The target is an HPr family phosphocarrier protein from Clostridia, a small protein of the kind that relays phosphate during bacterial sugar uptake. The sequence used here may be one domain of it.

Target sequence: MVKREVIFRCPEDMQMKAVAMLIQKASSFRSNIWLQSGERRANGKSLLGVMSLGIQDQAELEVTAEGPDEDDALETVVAYLESSELS

The binder is a minibinder of 90 residues, whose contacts come from three helices and the loops near them.

Starting binder sequence: SAALEAFRRFRRALIELVEVLRERGFDLDDPDTKEALFGDEDLEDLYRRVAGPEKDEETLRRLRRVLRRFKRGEIDLEEMFDEWEEILFA

The effects described here are what a structure prediction model expects; none was measured, and real binding may differ.

The site on the target was mostly helical. Its greasy part was made of Met16, Ala20, Met21, Ile23, Leu47, Leu48 and Met51. Around these lay polar and charged residues: Glu12, Gln15, Lys17, Gln24, Ser27, Ser46 and Ser52, with Arg40 and Arg41 on neighboring strands. The binder's helix 1 ran along the first target helix and also reached Leu47 and Met51, while its helices 2 and 3 covered the region from Ser46 to Ser52. Each candidate below was compared with the working design, meaning the best design so far, and a substitution was carried forward only if its candidate became the new working design.

The first candidate carried three substitutions: histidine in place of Phe26, valine in place of Leu37 and tyrosine in place of Phe38. In the starting design, the binder's Phe26 sat against the target's Ile23, Gln24 and Ser27. Leu37 touched Leu47, and its backbone hydrogen-bonded to Ser46, Leu47 and Leu48. Phe38 covered Leu47 and Leu48. The candidate was predicted to bind far worse, so the starting design remained the working design. The model gave no reliable placement for the new side chains, and the three effects cannot be separated.

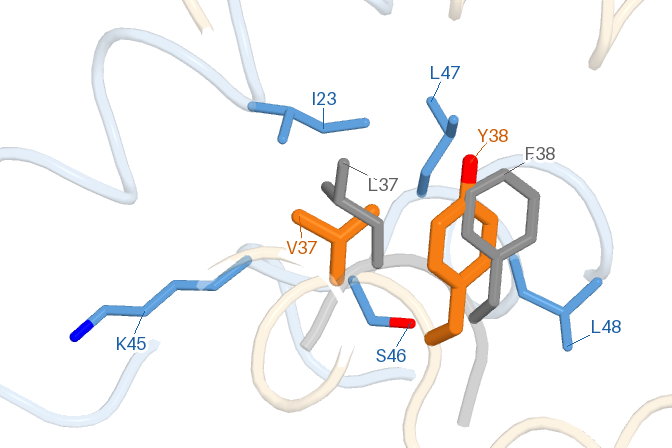
Valine in place of Leu37 and tyrosine in place of Phe38, near target residues Ile23, Lys45, Ser46, Leu47 and Leu48; the old side chains are gray, the new ones orange and the target's residues blue. These views use one predicted model apiece and draw its polar contacts as dashes; the description keeps to bonds found in a majority of the models.

Next came phenylalanine in place of Asp42, on helix 3. The aspartate hydrogen-bonded to the target's Ser46 and lay against Leu48 and Gly49. Predicted affinity fell sharply, and the substitution was dropped. No trustworthy pose was available for Phe42, but a likely reason is that its side chain could not replace the aspartate's hydrogen bond.

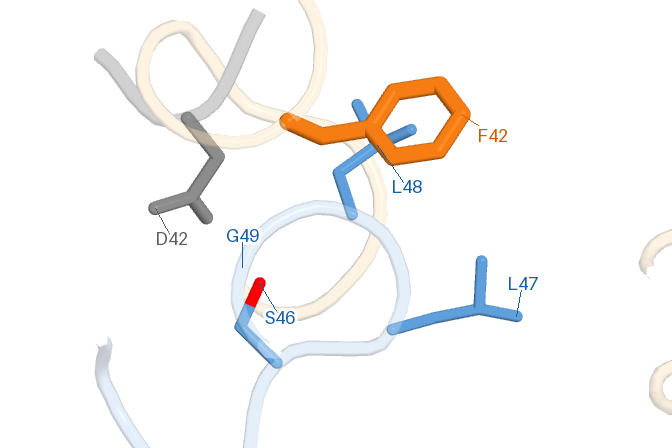
Phenylalanine in place of Asp42, the variant laid onto the earlier design's pose, with target residues Ser46, Leu47, Leu48 and Gly49.

The third candidate had phenylalanine in place of Leu46, also on helix 3, where the leucine rested on the target's Ser52. Predicted binding was essentially unchanged, and the working design stayed as it was. Phe46 touched Leu48 instead of Ser52, and the binder's Phe10 also gained contact with Leu48. One greasy side chain had replaced another, which may be why little changed.

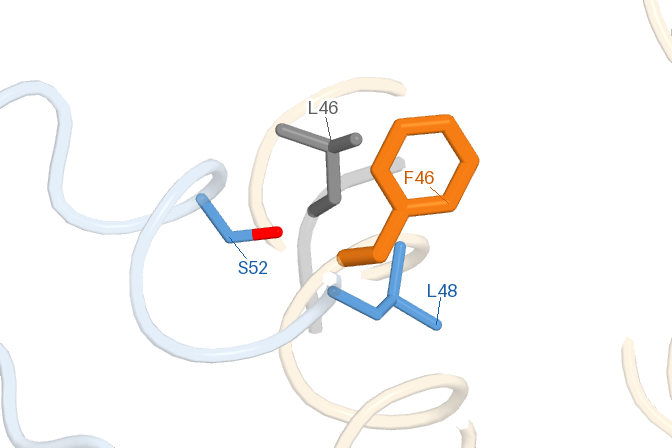
Phenylalanine in place of Leu46, with target residues Leu48 and Ser52.

Leucine in place of Arg24 followed, near the end of helix 1. The arginine lay over the target's Met21 and Gln24 and hydrogen-bonded to Gln24. This candidate was predicted to bind better and became the working design. Leu24 kept both neighbors and added Ala20, while its backbone now hydrogen-bonded to Gln24. An uncharged, greasy side chain probably suited Ala20 and Met21 better than a charged one.

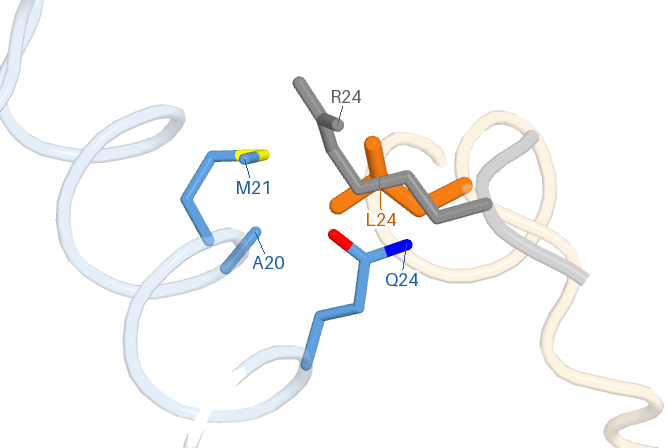
Leucine in place of Arg24, with target residues Ala20, Met21 and Gln24.

Three helix 1 positions then changed together: methionine in place of Leu17, glutamate in place of Leu21 and serine in place of Leu24. Leu17 touched the target's Met16, Val19, Ala20, Leu47 and Met51; Leu21 touched Ala20, Ile23 and Leu47; Leu24 had the contacts just described. The candidate ranked far below the working design in predicted binding and was set aside. The model could not place the new side chains reliably. A charged glutamate among greasy neighbors may have contributed, but its share cannot be isolated.

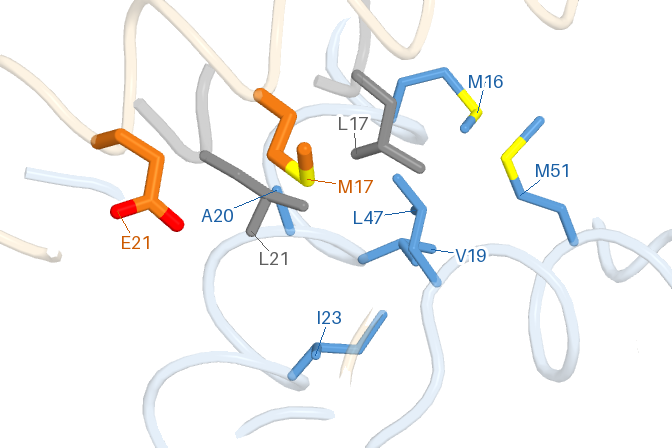
Methionine in place of Leu17 and glutamate in place of Leu21, with target residues Met16, Val19, Ala20, Ile23, Leu47 and Met51.

Another triple candidate put arginine in place of Ala13, alanine in place of Leu21 and lysine in place of Arg48. Ala13 touched the target's Met16, Leu21 touched Ala20, Ile23 and Leu47, and Arg48 had no steady contact with the target. Predicted affinity came out about level, so nothing was carried forward. Arg13 hydrogen-bonded to Gln15 and lay against Met51, while Ala21 kept only Leu47. Phe10 also gained Leu48. Gains and losses may have offset one another, though the candidate cannot show this.

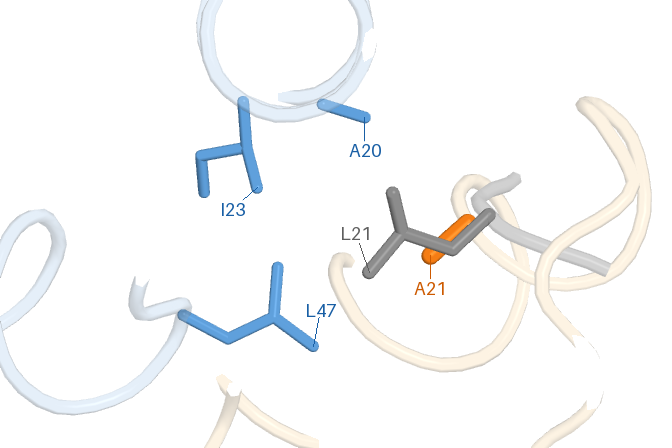
Alanine in place of Leu21, with target residues Ala20, Ile23 and Leu47.

The same leucine was then examined alone, with phenylalanine in place of Leu21. It started from contacts with the target's Ala20, Ile23 and Leu47. The candidate was predicted to bind worse and was not kept. Phe21 touched the same three residues, so the contacts do not explain the drop.

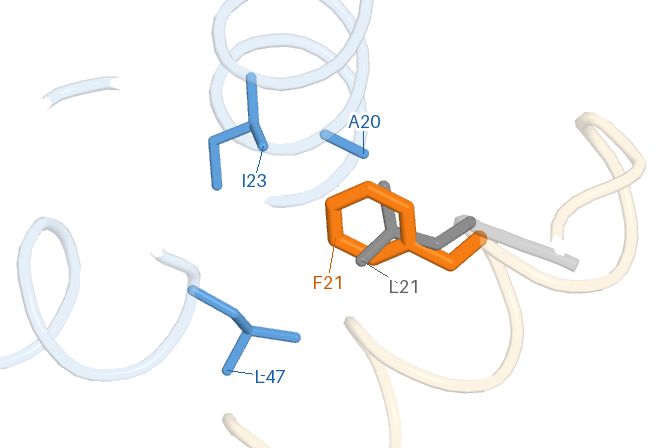
Phenylalanine in place of Leu21, with target residues Ala20, Ile23 and Leu47.

Position 42 returned with serine in place of Asp42. The aspartate still hydrogen-bonded to the target's Ser46 and touched Leu48 and Gly49. Predicted binding was reduced, and the aspartate stayed. Ser42 kept contact with Leu48 but lost both Gly49 and the hydrogen bond to Ser46. The smaller side chain, without a negative charge, was probably a weaker partner for this polar spot.

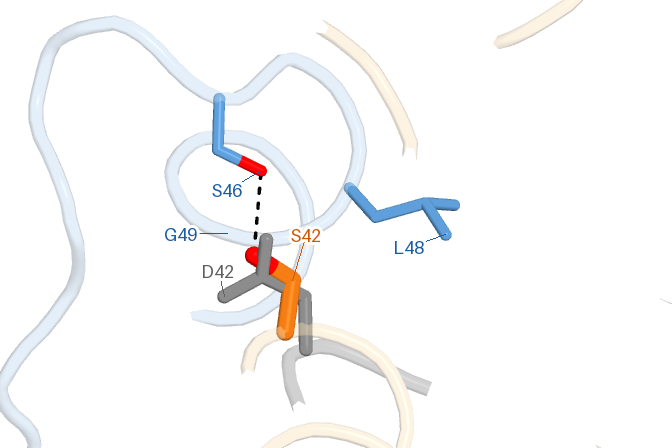
Serine in place of Asp42, with target residues Ser46, Leu48 and Gly49.

The next candidate combined alanine in place of Glu16, glutamine in place of Leu21 and glutamate in place of Leu24. Glu16 lay against the target's Met16; Leu21 touched Ala20, Ile23 and Leu47; Leu24 touched Ala20, Met21 and Gln24. Its predicted binding was far worse, and the working design stood. Ala16 had no steady contact, and Gln21 and Glu24 only grazed Gln24. Leu17 also lost Leu47. Putting polar side chains where leucines had met greasy residues is a plausible cause, although the three substitutions were not separated.

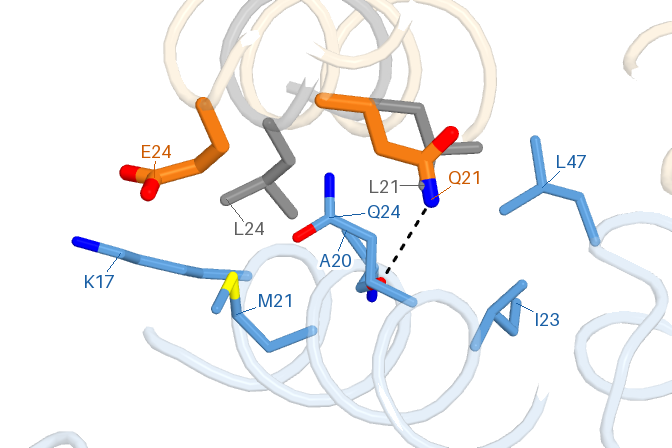
Glutamate in place of Leu24 and glutamine in place of Leu21, with target residues Lys17, Ala20, Met21, Ile23, Gln24 and Leu47.

Asparagine in place of Leu46 came next. The leucine was resting on the target's Ser52. The candidate scored below the working design in predicted affinity and was rejected. Asn46 still touched Ser52 and even hydrogen-bonded to it. The extra bond evidently did not make up for whatever was lost, perhaps the leucine's greasy character.

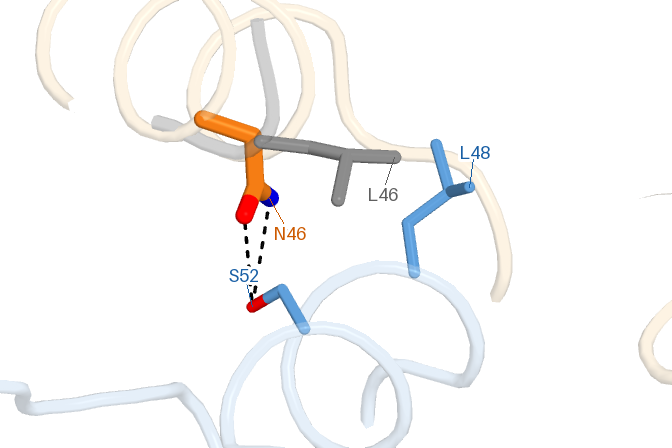
Asparagine in place of Leu46, with target residues Leu48 and Ser52.

The following candidate joined arginine in place of Ala13, alanine in place of Leu17 and tyrosine in place of Arg49. Ala13 touched the target's Met16, and Leu17 touched Met16, Val19, Ala20, Leu47 and Met51. Arg49 lay against Arg40 and Ser52, with two positive charges close together, while its side chain hydrogen-bonded to the backbone of Ser52 and Leu53. Predicted affinity rose by a large margin, and all three substitutions entered the working design. Arg13 formed a salt bridge with Glu12, hydrogen-bonded to Gln15 and kept Met16. Ala17 kept only Met16 and Leu47, and Tyr49 touched Gly54. Elsewhere, Phe10 gained Leu48, Leu46 moved from Ser52 to Leu48, and Phe38 lost Leu47. Better matched charges offer a likely reason, but the candidate does not divide the credit.

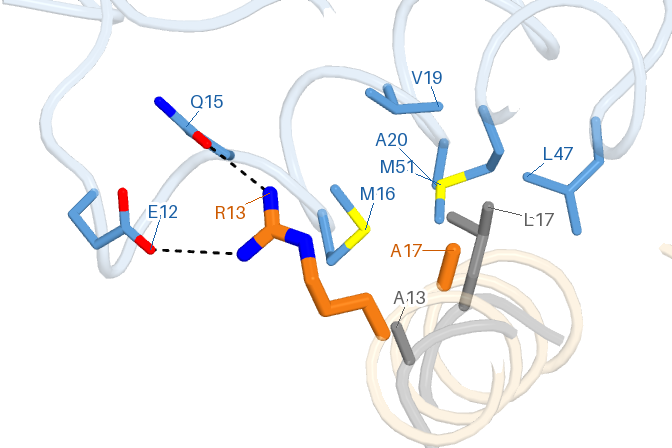
Alanine in place of Leu17 and arginine in place of Ala13, with target residues Glu12, Gln15, Met16, Val19, Ala20, Leu47 and Met51.

Larger aromatic side chains then arrived at three positions: phenylalanine in place of Glu16, tryptophan in place of Leu37 and tyrosine in place of Leu43. Glu16 touched the target's Met16, Leu37 held Leu47 and its backbone hydrogen bonds to Ser46, Leu47 and Leu48, and Leu43 only grazed Leu48. The candidate was predicted to bind far worse and was dropped. Phe16 kept Met16, Trp37 added Ile23 without losing the backbone bonds, and Tyr43 was still at the edge of Leu48. The binder's Leu14 and Trp84 gained Leu48, but Arg13 lost its hydrogen bond to Gln15, Phe26 lost Ile23 and Asp42 lost Gly49. These mixed changes do not clearly account for so large a fall.

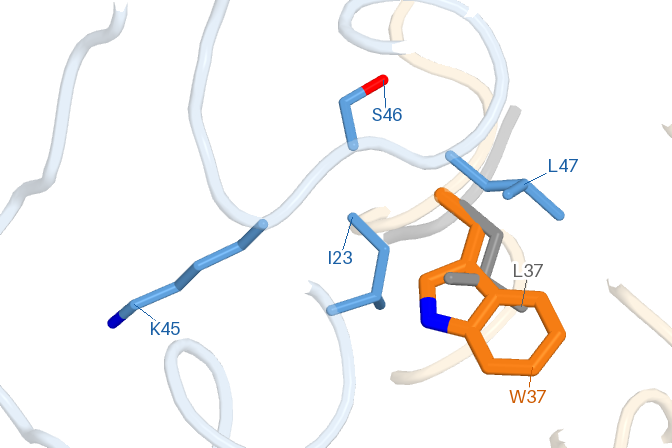
Tryptophan in place of Leu37, with target residues Ile23, Lys45, Ser46 and Leu47.

A single substitution followed, leucine in place of Phe38, in the loop after helix 2. The phenylalanine rested on the target's Leu48. Predicted binding dropped heavily, and Phe38 was retained. Leu38 still touched Leu48, so the contact itself was not lost; the missing aromatic ring may have mattered.

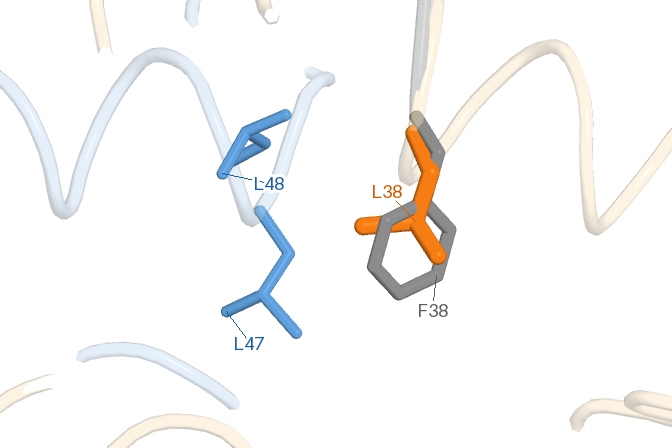
Leucine in place of Phe38, with target residues Leu47 and Leu48.

Methionine in place of Phe10, aspartate in place of Leu43 and arginine in place of Tyr49 made up the next candidate. Phe10 touched the target's Leu48 and Met51, Leu43 grazed Leu48, and Tyr49 touched Gly54. The result ranked far worse in predicted binding, and the working design was unchanged. Met10 had only a marginal hold on Met51, and Asp43 had no steady contact. Arg49 lay against Arg40 and hydrogen-bonded to Ser52 and the backbone of Arg41. Asp42 lost both Ser46 and Leu48, and Phe26 lost Ile23, although Leu14 and Trp84 gained Leu48 and the binder's Asp40 hydrogen-bonded to the target's Asn43. Bringing two arginines together again may have hurt, but the blame cannot be assigned.

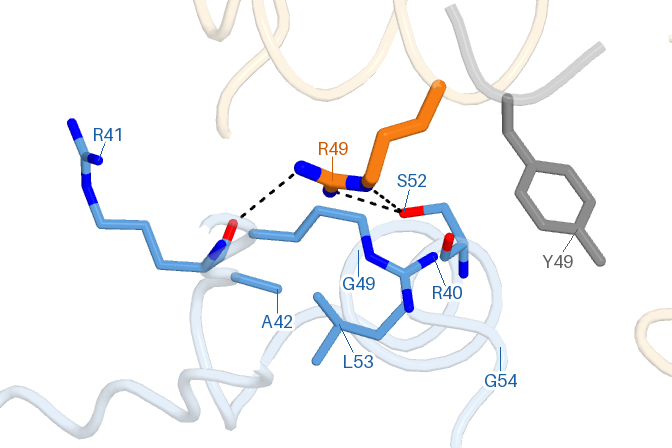
Arginine in place of Tyr49, with target residues Arg40, Arg41, Ala42, Gly49, Ser52, Leu53 and Gly54.

Methionine in place of Arg13 then tested that position alone. The arginine had its salt bridge with the target's Glu12, its hydrogen bond to Gln15 and its contact with Met16. The candidate was predicted to bind worse, and Arg13 stayed. Met13 kept Met16 but neither polar interaction. An uncharged side chain could not pair with Glu12, which fits the decline.

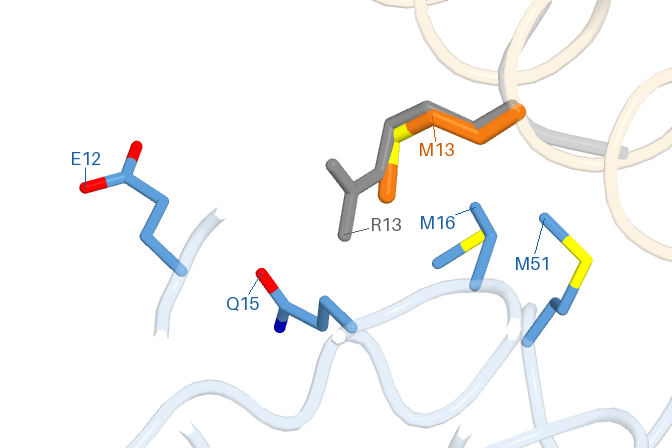
Methionine in place of Arg13, with target residues Glu12, Gln15, Met16 and Met51.

Glutamate in place of Leu14 came next on helix 1, where the leucine touched the target's Leu47 and Met51. Predicted affinity fell a long way, and the substitution was discarded. The whole pose shifted, Glu14 had no steady contact, and Arg13, Ala17 and Phe26 lost contacts with Gln15, Met16 and Ile23 respectively. A negative charge was probably a poor match for this greasy spot.

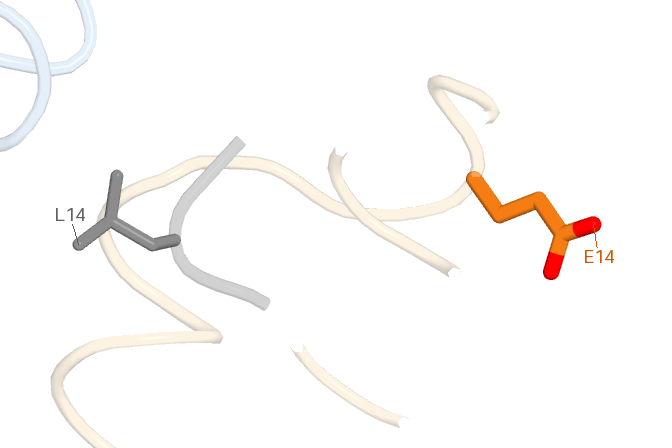
Glutamate in place of Leu14, with the old binder laid onto the new pose and no target residue close enough to be drawn.

At the next position considered, leucine took the place of Val20, which touched the target's Lys17 and Ala20. The candidate was predicted to bind about as well as the working design and did not replace it. Leu20 gained Met16 and kept Lys17 but lost Ala20, and Ala17 lost Met16. That exchange of contacts is consistent with an even result.

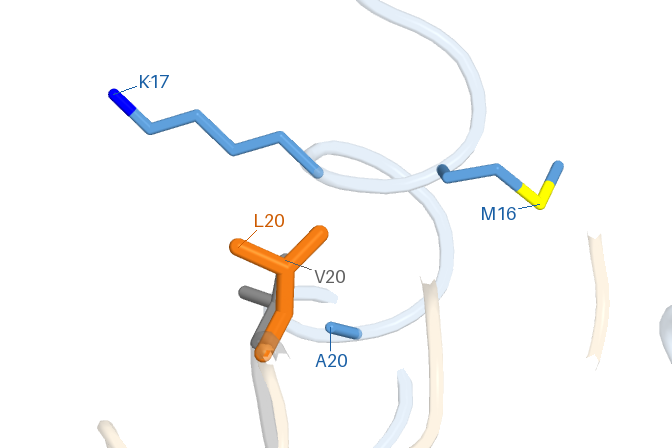
Leucine in place of Val20, with target residues Met16, Lys17 and Ala20.

Aspartate in place of Phe10 followed. The phenylalanine lay over the target's Leu48 and Met51. The candidate scored below the working design in predicted binding, and Phe10 was kept. Asp10 had only a faint contact with Met51. Phe38 gained Leu47 and Leu46 returned to Ser52, but Leu46 lost Leu48 and Arg13 lost its bond to Gln15. A small charged side chain was likely a poor substitute for an aromatic one beside these greasy residues.

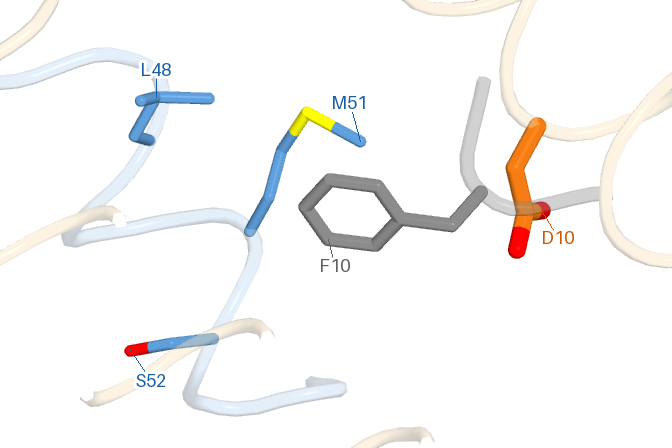
Aspartate in place of Phe10, with target residues Leu48, Met51 and Ser52.

Val20 changed once more, this time to phenylalanine. The valine was again touching the target's Lys17 and Ala20. The candidate was predicted to bind better and became the working design. Phe20 kept both contacts and added Met16. Its larger greasy surface probably helped, since it spanned all three residues at once.

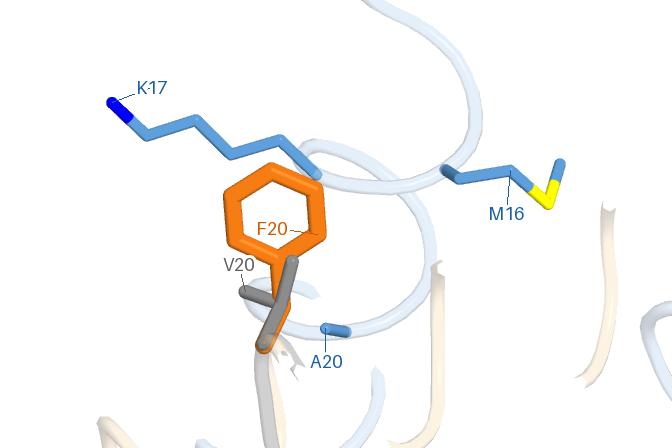
Phenylalanine in place of Val20, with target residues Met16, Lys17 and Ala20.

That working design was the best overall, and its predicted binding was far better than the starting design's. It carried leucine at 24, arginine at 13, alanine at 17, tyrosine at 49 and phenylalanine at 20.

Final binder sequence: SAALEAFRRFRRRLIEAVEFLRELGFDLDDPDTKEALFGDEDLEDLYRYVAGPEKDEETLRRLRRVLRRFKRGEIDLEEMFDEWEEILFA

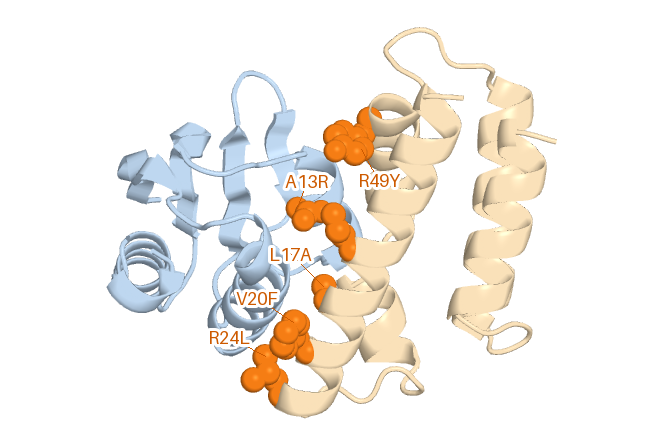
The whole final complex, with the target in pale blue, the binder in pale orange and the side chains that differ from the start as orange spheres.

What did this target want from a binder? The predictions favored a greasy face on helix 1. Phe10 and Leu14 covered the target's Leu48, Met51 and Leu47, and an acidic side chain at either position lowered predicted binding. Phe20 over Met16, Lys17 and Ala20 was preferred to valine, while leucine there was no better than valine. Leu21 did better than phenylalanine, and Leu24 better than arginine. Polar replacements at 21 and 24 appeared only in poor combinations, so they are suspect rather than condemned.

The rim called for matched charge. Arg13 was favored near Glu12 and Gln15, and losing its charge alone was costly. In the final model Arg13 kept the bond to Gln15, while the binder's Arg9 formed the salt bridge with Glu12. Asp42, bonded to Ser46, was preferred to both serine and phenylalanine. Near Arg40, the predictions leaned toward Tyr49 over another arginine, but position 49 never changed alone; nor did position 17, where alanine arrived in the same successful combination.

Around Leu48, Phe38 was strongly preferred to leucine, and position 46 accepted leucine or phenylalanine but not asparagine. Leu37 and Phe26 kept useful contacts in the final model, yet their replacements came only in groups, so their individual worth remains open. Overall, the predictions favored large greasy side chains over the methionines and leucines and charges that complement the rim. They advised against acids within the greasy patch, and against assuming that a preserved contact means preserved binding.